# Designing a minibinder for an Abiotrophia glyoxalase family protein

We start with a helical minibinder of 93 residues and its target, a glyoxalase family protein from Abiotrophia.

Target sequence: MMYQETFDLESVTLNVINLPYMVAFYQQALGMAILEESPERVGLGVQGSDRPLLYLEAVAAPQESQARYGLYHVAYLLPSREDLGTFLVHAIKQALPLIGASDHGYSEAIYLEDPEGNGIEVYRDKPISQWEIEPDGRIPGVTLEMDGQGVYDSAKPLDGPYKMPEGSRIGHIHLSVQDSKRAAVWWNQVLGMETKFQMSSAAWMSSGTYHHQLAANQWAGSRLAPQEPDQAGLKHFSIVASSPQEEAAIVSRAQDLGAQAQDLAGGWQVTDSNGISLVLRSL

Starting binder: MSKKEEKKEFKEKMEELKKMVKTLDPEQREDVDKLAEQMQKTYEAYRKGDIPKLAKEAKELKELIKKFVPEYAEALPPILFLIFKIVRFFRFF

Folding the sequences together gives this model.
Amino acid sequence: MMYQETFDLESVTLNVINLPYMVAFYQQALGMAILEESPERVGLGVQGSDRPLLYLEAVAAPQESQARYGLYHVAYLLPSREDLGTFLVHAIKQALPLIGASDHGYSEAIYLEDPEGNGIEVYRDKPISQWEIEPDGRIPGVTLEMDGQGVYDSAKPLDGPYKMPEGSRIGHIHLSVQDSKRAAVWWNQVLGMETKFQMSSAAWMSSGTYHHQLAANQWAGSRLAPQEPDQAGLKHFSIVASSPQEEAAIVSRAQDLGAQAQDLAGGWQVTDSNGISLVLRSL
Amino acid sequence: MSKKEEKKEFKEKMEELKKMVKTLDPEQREDVDKLAEQMQKTYEAYRKGDIPKLAKEAKELKELIKKFVPEYAEALPPILFLIFKIVRFFRFF
């Protein structure tokens, strides 16, 4: 835990309508490998890793026609600027549906969506010595022009199918919620986080000194339905607590806030008022 | 950046985009005009703070970008980079 974090983001699980198509998309677009496979569930990640970053799970019933809170985007952290450049060259050549890119001061990030509309960020961090950290530990995010040519020109040669680089991980997860201030209070309390940056409609949080592990925005409005376990979109995100004691503390704090905590074999599931579920374990 | 500087920059980048596409594909004016019109609508909703309208216009803009980018980005990557600069105001955050 490089940034004094008390938990790591392990994986995201999405409920999907078209499992084969979505698996093919993540293999092509992000260069993920199939690490686990069954008829209704596929685990994807870095080739040669023993743990998926992304699980895709087929929903058994047709999706209801109702907008729901849940996932805004999953952010995949690449090890270097050169890896981001290699991704950008790949994305251009494959005509991937890129929708934006920004320099956030602490990072350079590229945005796209999967075929079912789930947001994807692919990014690299600048060295921490280049971050603008305020005396109180706040790390304001900005939206500057990304040096697209510089990123593009940094690319490594591609001599075969694009593969997600070794060392890639989930860097942060951004949620779509009813009320971003209430969600920030709730998730900060449950996960032992502090807000690093906030706007009237969004918050960015971490449990240590990283710029953010979790973010939440209310940009979809106050009238969406909560997420449900059998509906397309975010099923849950998964974390590894730094210790069994921290795992127990997270569960206790969630229960103190009135959340349901379900005992699972080897861990726990906790769900917020937006229907957003956390699965947690410890080593 | 002030609101006045932001508006000037947006207008200048929009004109640059039109020039670049004209150089590469002079017969595609209608497609560029549609993209530019949608960028303008989205920018105006952003400036007004009209969240419902911004969400609607940004959705339309994303669809046009997804159609436009594959046509030109490989042949001239600076077009893509310019689009990125323009849309950063609309906040995909």

The binder's helix 3 lies along the target's I92, A95, P97 and I99, with two lysines reaching E113. Helix 4 meets I92, L98 and the stretch from T143 to Y152. Helix 1 approaches E145, and the tail touches M199 and W219.

However plausible they look, all structures and binding effects here are computed, not measured. Mutations are always in the binder.

## Round 1

E74, in helix 3, rests against the target's I92. What would you expect from E to Y at position 74?

Result: Expect weaker binding. Tyrosine touches the target's A91, I92, A95, L96 and L98 and hydrogen bonds to the backbone of the last two. These added contacts leave the decline unexplained.

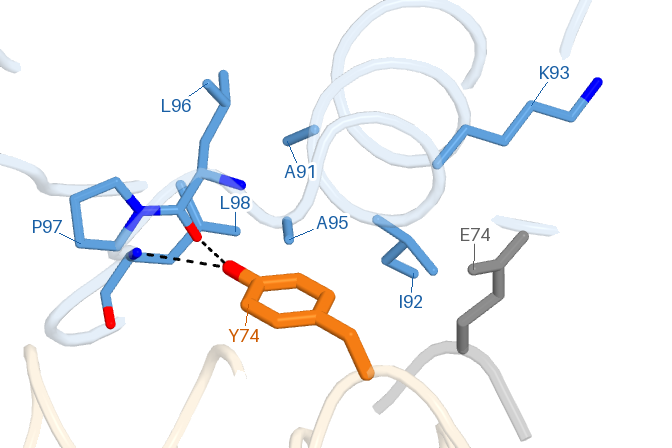
E to Y at position 74 near the target's I92, L96 and L98, with the old side chain gray, the new one orange and target residues blue. The close-ups each come from a single predicted structure, whose polar contacts are dashed; the discussion ignores those that don't recur across predictions.

## Round 2

F81, in helix 4, lies on the target's G148, Q149 and Y152. Does F to Q at position 81 outperform the current lead?

Result: No, it is predicted to underperform badly. No reliable bound arrangement emerges, perhaps because a flexible, polar amide cannot replace a broad ring.

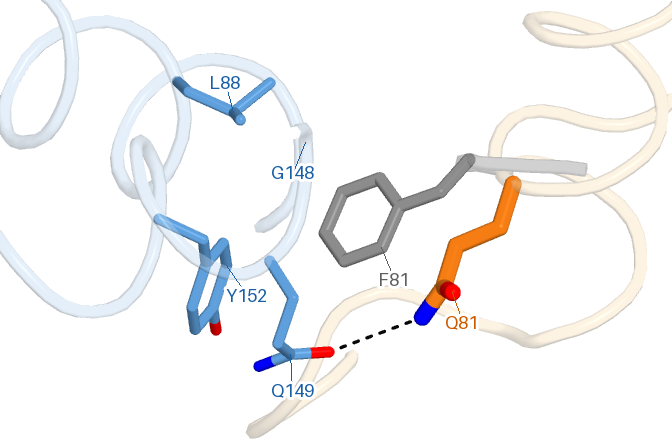
F to Q at position 81 near the target's G148, Q149 and Y152.

## Round 3

P77, in helix 4, touches the target's Y152. What verdict would you give P to E at position 77?

Result: Unfavourable; predicted binding drops sharply. Glutamate still reaches Y152, so what matters may be proline's compact, rigid shape.

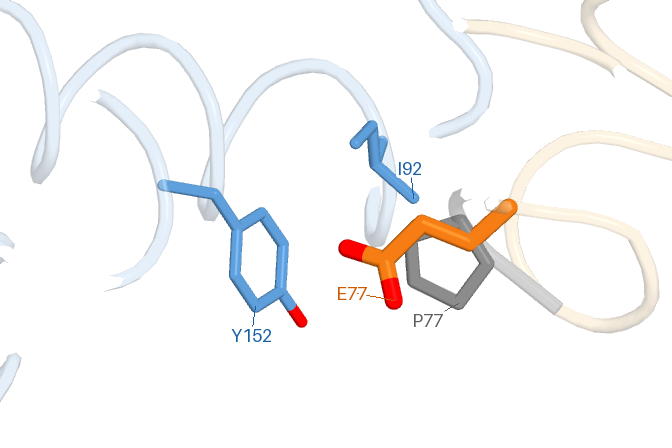
P to E at position 77 near the target's I92 and Y152.

## Round 4

K62, in helix 3, leans on the target's I99 and forms a salt bridge with E113. Does K to R at position 62 leave binding unchanged?

Result: No, predicted binding goes down. Arginine keeps both interactions, so the contacts offer no clear cause.

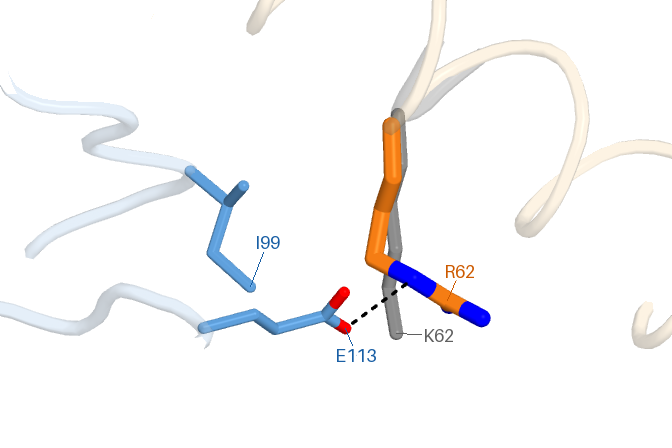
K to R at position 62 near the target's I99 and E113.

## Round 5

K13 in helix 1 pairs with the target's E145, K85 in helix 4 lies against it, and R91 in the tail grazes residues including Y111. Do K to P at position 13, K to L at 85 and R to L at 91 make the binder stickier?

Result: No, it is predicted to be far less sticky. The model finds no convincing placement. Three positive charges vanish and proline may disrupt helix 1, but we cannot separate these effects.

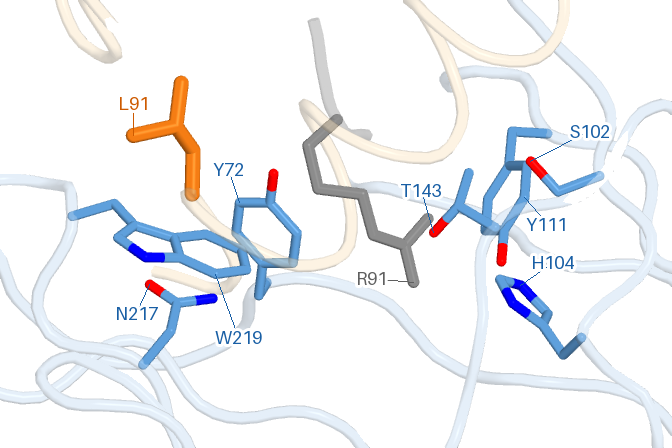
R to L at position 91, overlaid on the earlier pose, near the target's Y72, H104 and Y111.

## Round 6

K13 pairs with the target's E145, K66 pairs with E113 while touching P97 and I99, and L80 contacts I92. How does affinity respond to K to R at position 13, K to D at 66 and L to F at 80?

Result: Predicted affinity falls steeply. The binder's placement is uncertain. Aspartate could repel E113, though no mutation is tested alone here.

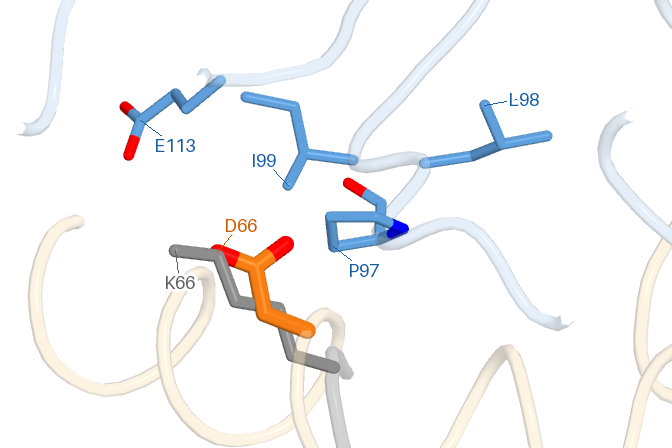
K to D at position 66, overlaid on the earlier pose, near the target's P97, I99 and E113.

## Round 7

K13 forms a salt bridge with the target's E145. What would you expect from K to R at position 13 alone?

Result: Expect stronger binding; this becomes the current lead. The bridge remains, and the binder's R88 gains a hydrogen bond to the target's T143 backbone. Arginine's broad charged group may engage E145 better. Round 6's loss therefore probably involved its other mutations.

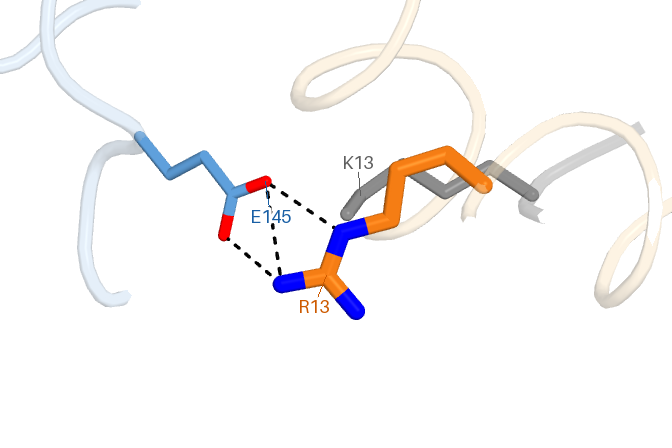
K to R at position 13 beside the target's E145.

## Round 8

L80 touches the target's I92, R91 has no lasting partner, and F92 brushes the target's Y72. Do L to F at position 80, R to Q at 91 and F to L at 92 outperform the current lead?

Result: No, they are predicted to underperform by far. F80 adds the target's L98, Q91 meets G100 and Y111, and L92 reaches M199 and W219. However, the binder's E74 loses I92 and F81 loses Y152. A bulkier residue 80 might shift the helix, but this is not isolated.

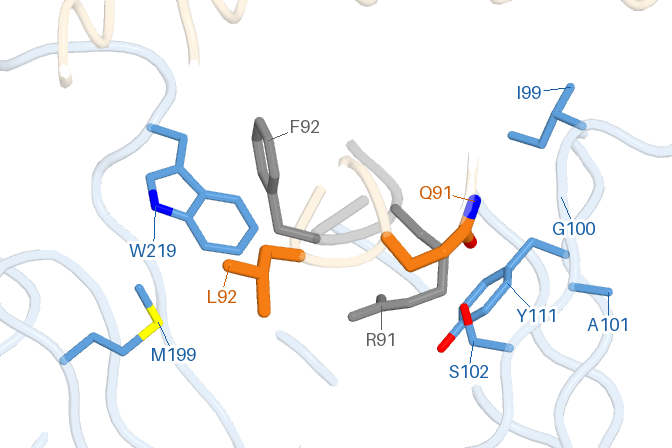
R to Q at position 91 and F to L at 92 near the target's G100, Y111, M199 and W219.

## Round 9

E74 contacts the target's I92, V87 in helix 4 skims I99 and G100, and F92 brushes Y72. What is your verdict on E to M at position 74, V to I at 87 and F to Y at 92?

Result: Unfavourable; predicted binding falls a long way. M74 trades I92 for A95, I87 stays peripheral, and Y92 meets W219 and hydrogen bonds through its backbone to the target's Y72. No single cause stands out.

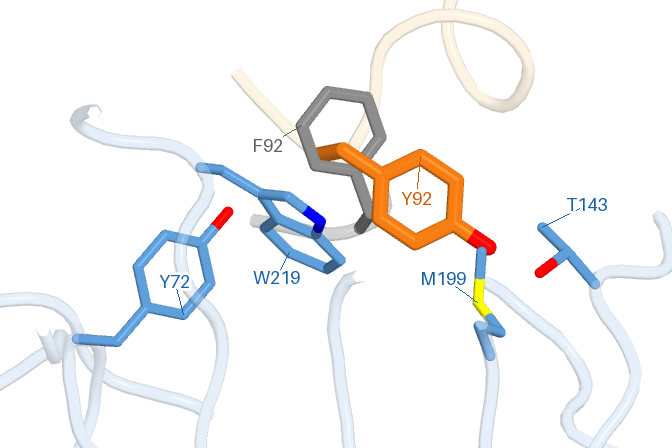
F to Y at position 92 near the target's Y72 and W219.

## Round 10

The binder's own Y72, in helix 3, makes no consistent target contact. Does Y to W at position 72 leave binding unchanged?

Result: No, predicted binding goes up, and this becomes the current lead. Tryptophan also stays clear of the target. The binder's P77 gains I92 and Y152 and F84 gains M146, while A73 and E74 leave I92 and R88 loses its T143 hydrogen bond. The larger ring may act indirectly, adjusting how the helices sit.

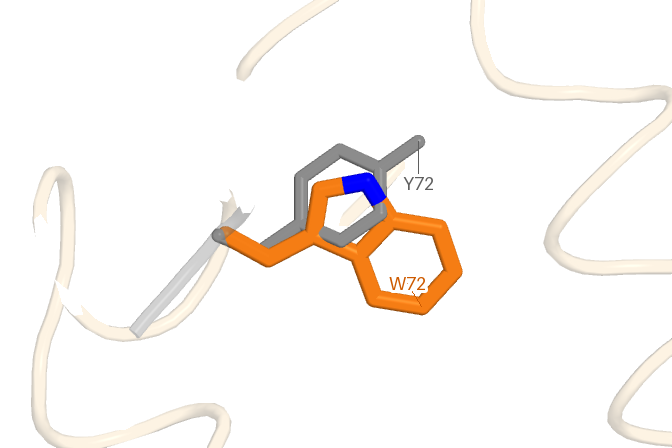
Y to W at position 72, with no target residue close enough to draw.

## Round 11

P77 now touches the target's I92 and Y152. Does P to L at position 77 make the binder stickier?

Result: No, it is predicted to be less sticky. Leucine keeps only Y152, and the binder's F84 loses M146. As with glutamate, proline's shape seems hard to replace.

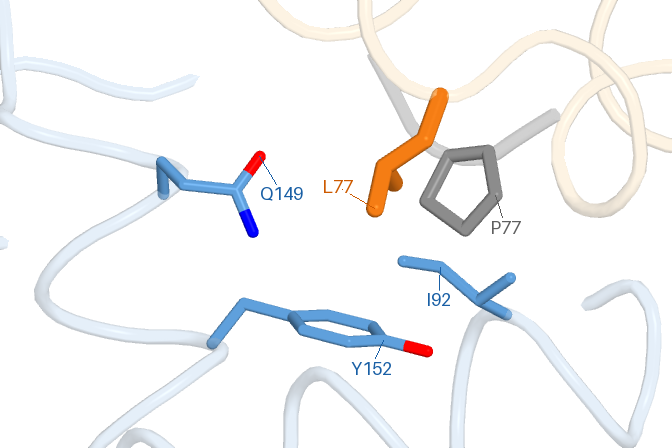
P to L at position 77 near the target's I92, Q149 and Y152.

## Round 12

T23 in helix 1 has no regular target partner, P70 in helix 3 rests on A95 and P97, and F92's backbone hydrogen bonds to the target's Y72. How does affinity respond to T to K at position 23, P to Y at 70 and F to P at 92?

Result: Predicted affinity rises, and all three enter the current lead. K23 stays unengaged, Y70 only grazes A95, and P92 sits on W219. The binder's V69 gains A95 and L98 and K66 packs against E113, while P77 and F84 lose their round 10 gains. Proline may steady the tail, but credit belongs to the set.

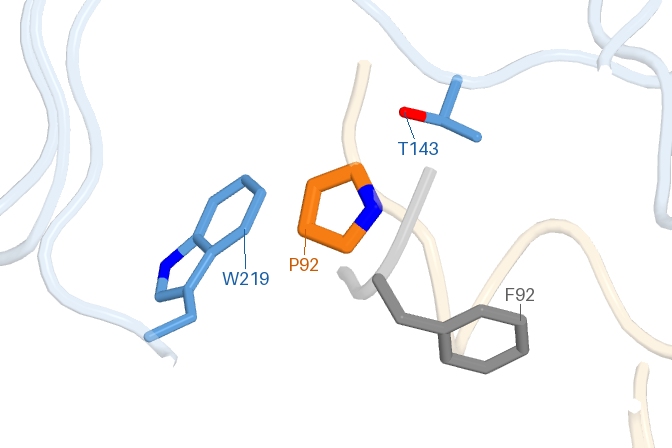
F to P at position 92, with the old binder overlaid on the new pose, near the target's T143 and W219.

## Round 13

R13 and K85 both meet the target's E145, and I65 in helix 3 touches I99. What would you expect from R to A at position 13, I to L at 65 and K to M at 85?

Result: Expect much weaker binding. L65 adds L98 and M85 still touches E145, but the salt bridges from both residue 13 and R88 disappear. Lost charge pairing is a plausible cause, though not isolated.

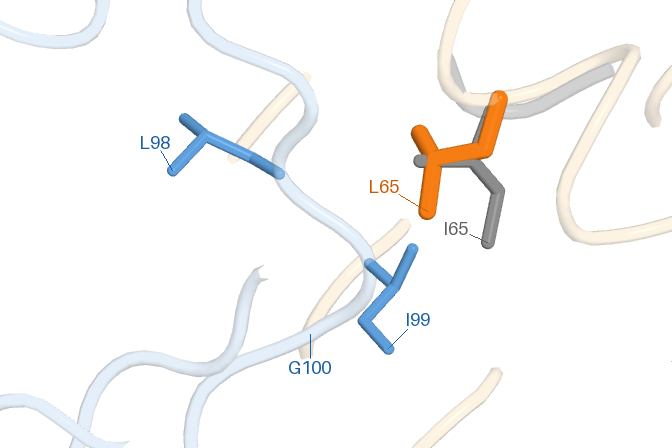
I to L at position 65 near the target's L98, I99 and G100.

## Round 14

F81 covers the target's G148, Q149 and Y152. Does F to L at position 81 outperform the current lead?

Result: No, it is predicted to underperform. Leucine keeps only G148, and the binder's R91 loses the target's Y72 and Y111. Being hydrophobic is apparently not enough here.

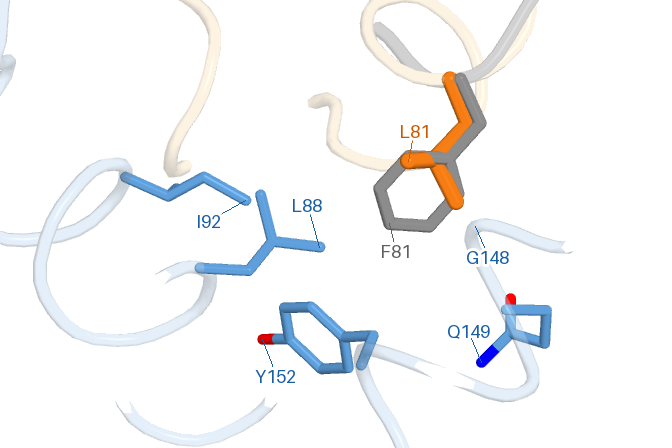
F to L at position 81 near the target's G148, Q149 and Y152.

## Round 15

Take F81 again, on the same three target residues. What verdict would you give F to Y at position 81?

Result: Neutral; predicted binding is about flat, and the current lead stays. Tyrosine keeps G148 and Q149 but not Y152. Comparison with glutamine and leucine suggests that a flat ring matters most.

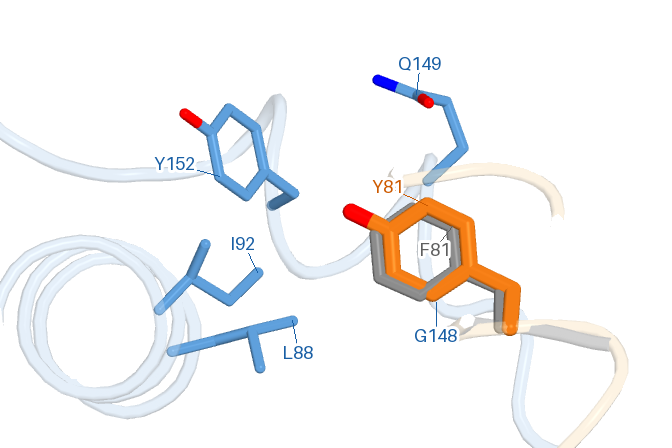
F to Y at position 81 near the target's G148, Q149 and Y152.

## Round 16

F93, at the tail's tip, nestles among the target's H104, G141, V142, F197 and W204, its backbone hydrogen bonding to H174. Does F to L at position 93 leave binding unchanged?

Result: Yes, predicted binding is roughly unchanged, so phenylalanine stays. Leucine retains H104, W204 and the hydrogen bond, which may suffice.

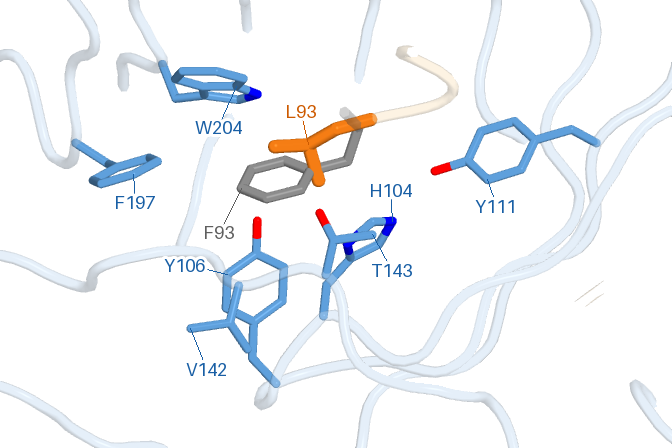
F to L at position 93 near the target's H104, F197 and W204.

## What this target wants

The best design comes from round 12 and carries R13, K23, Y70, W72 and P92. It has a confidently modelled interface and is predicted to bind far better than the start.

Final binder: MSKKEEKKEFKERMEELKKMVKKLDPEQREDVDKLAEQMQKTYEAYRKGDIPKLAKEAKELKELIKKFVYEWAEALPPILFLIFKIVRFFRPF

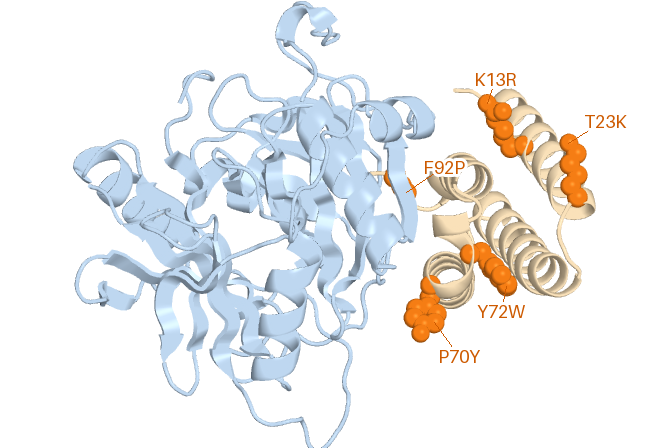
The final complex, with the target pale blue, the binder pale orange and the mutated side chains as orange spheres.

The predictions favor positive charge facing the target's two glutamates: the binder's R13, K85 and R88 around E145, and K62 and K66 at E113. Arginine is preferred at position 13, lysine at 62.

They also favor an aromatic ring at position 81 over the target's G148 and Q149. The binder's I65, V69, L80 and F84 supply hydrophobic packing from I92 to A101. In the tail, P92 rests on W219, and either phenylalanine or leucine at 93 fits against H104 and W204. Away from the interface, tryptophan is preferred to tyrosine at binder position 72.

The predictions argue against glutamine or leucine at 81, glutamate or leucine at 77, and tyrosine at 74, despite its extra contacts. Removing positive charge near E145 or E113 also looks risky, although that evidence comes only from combined mutations.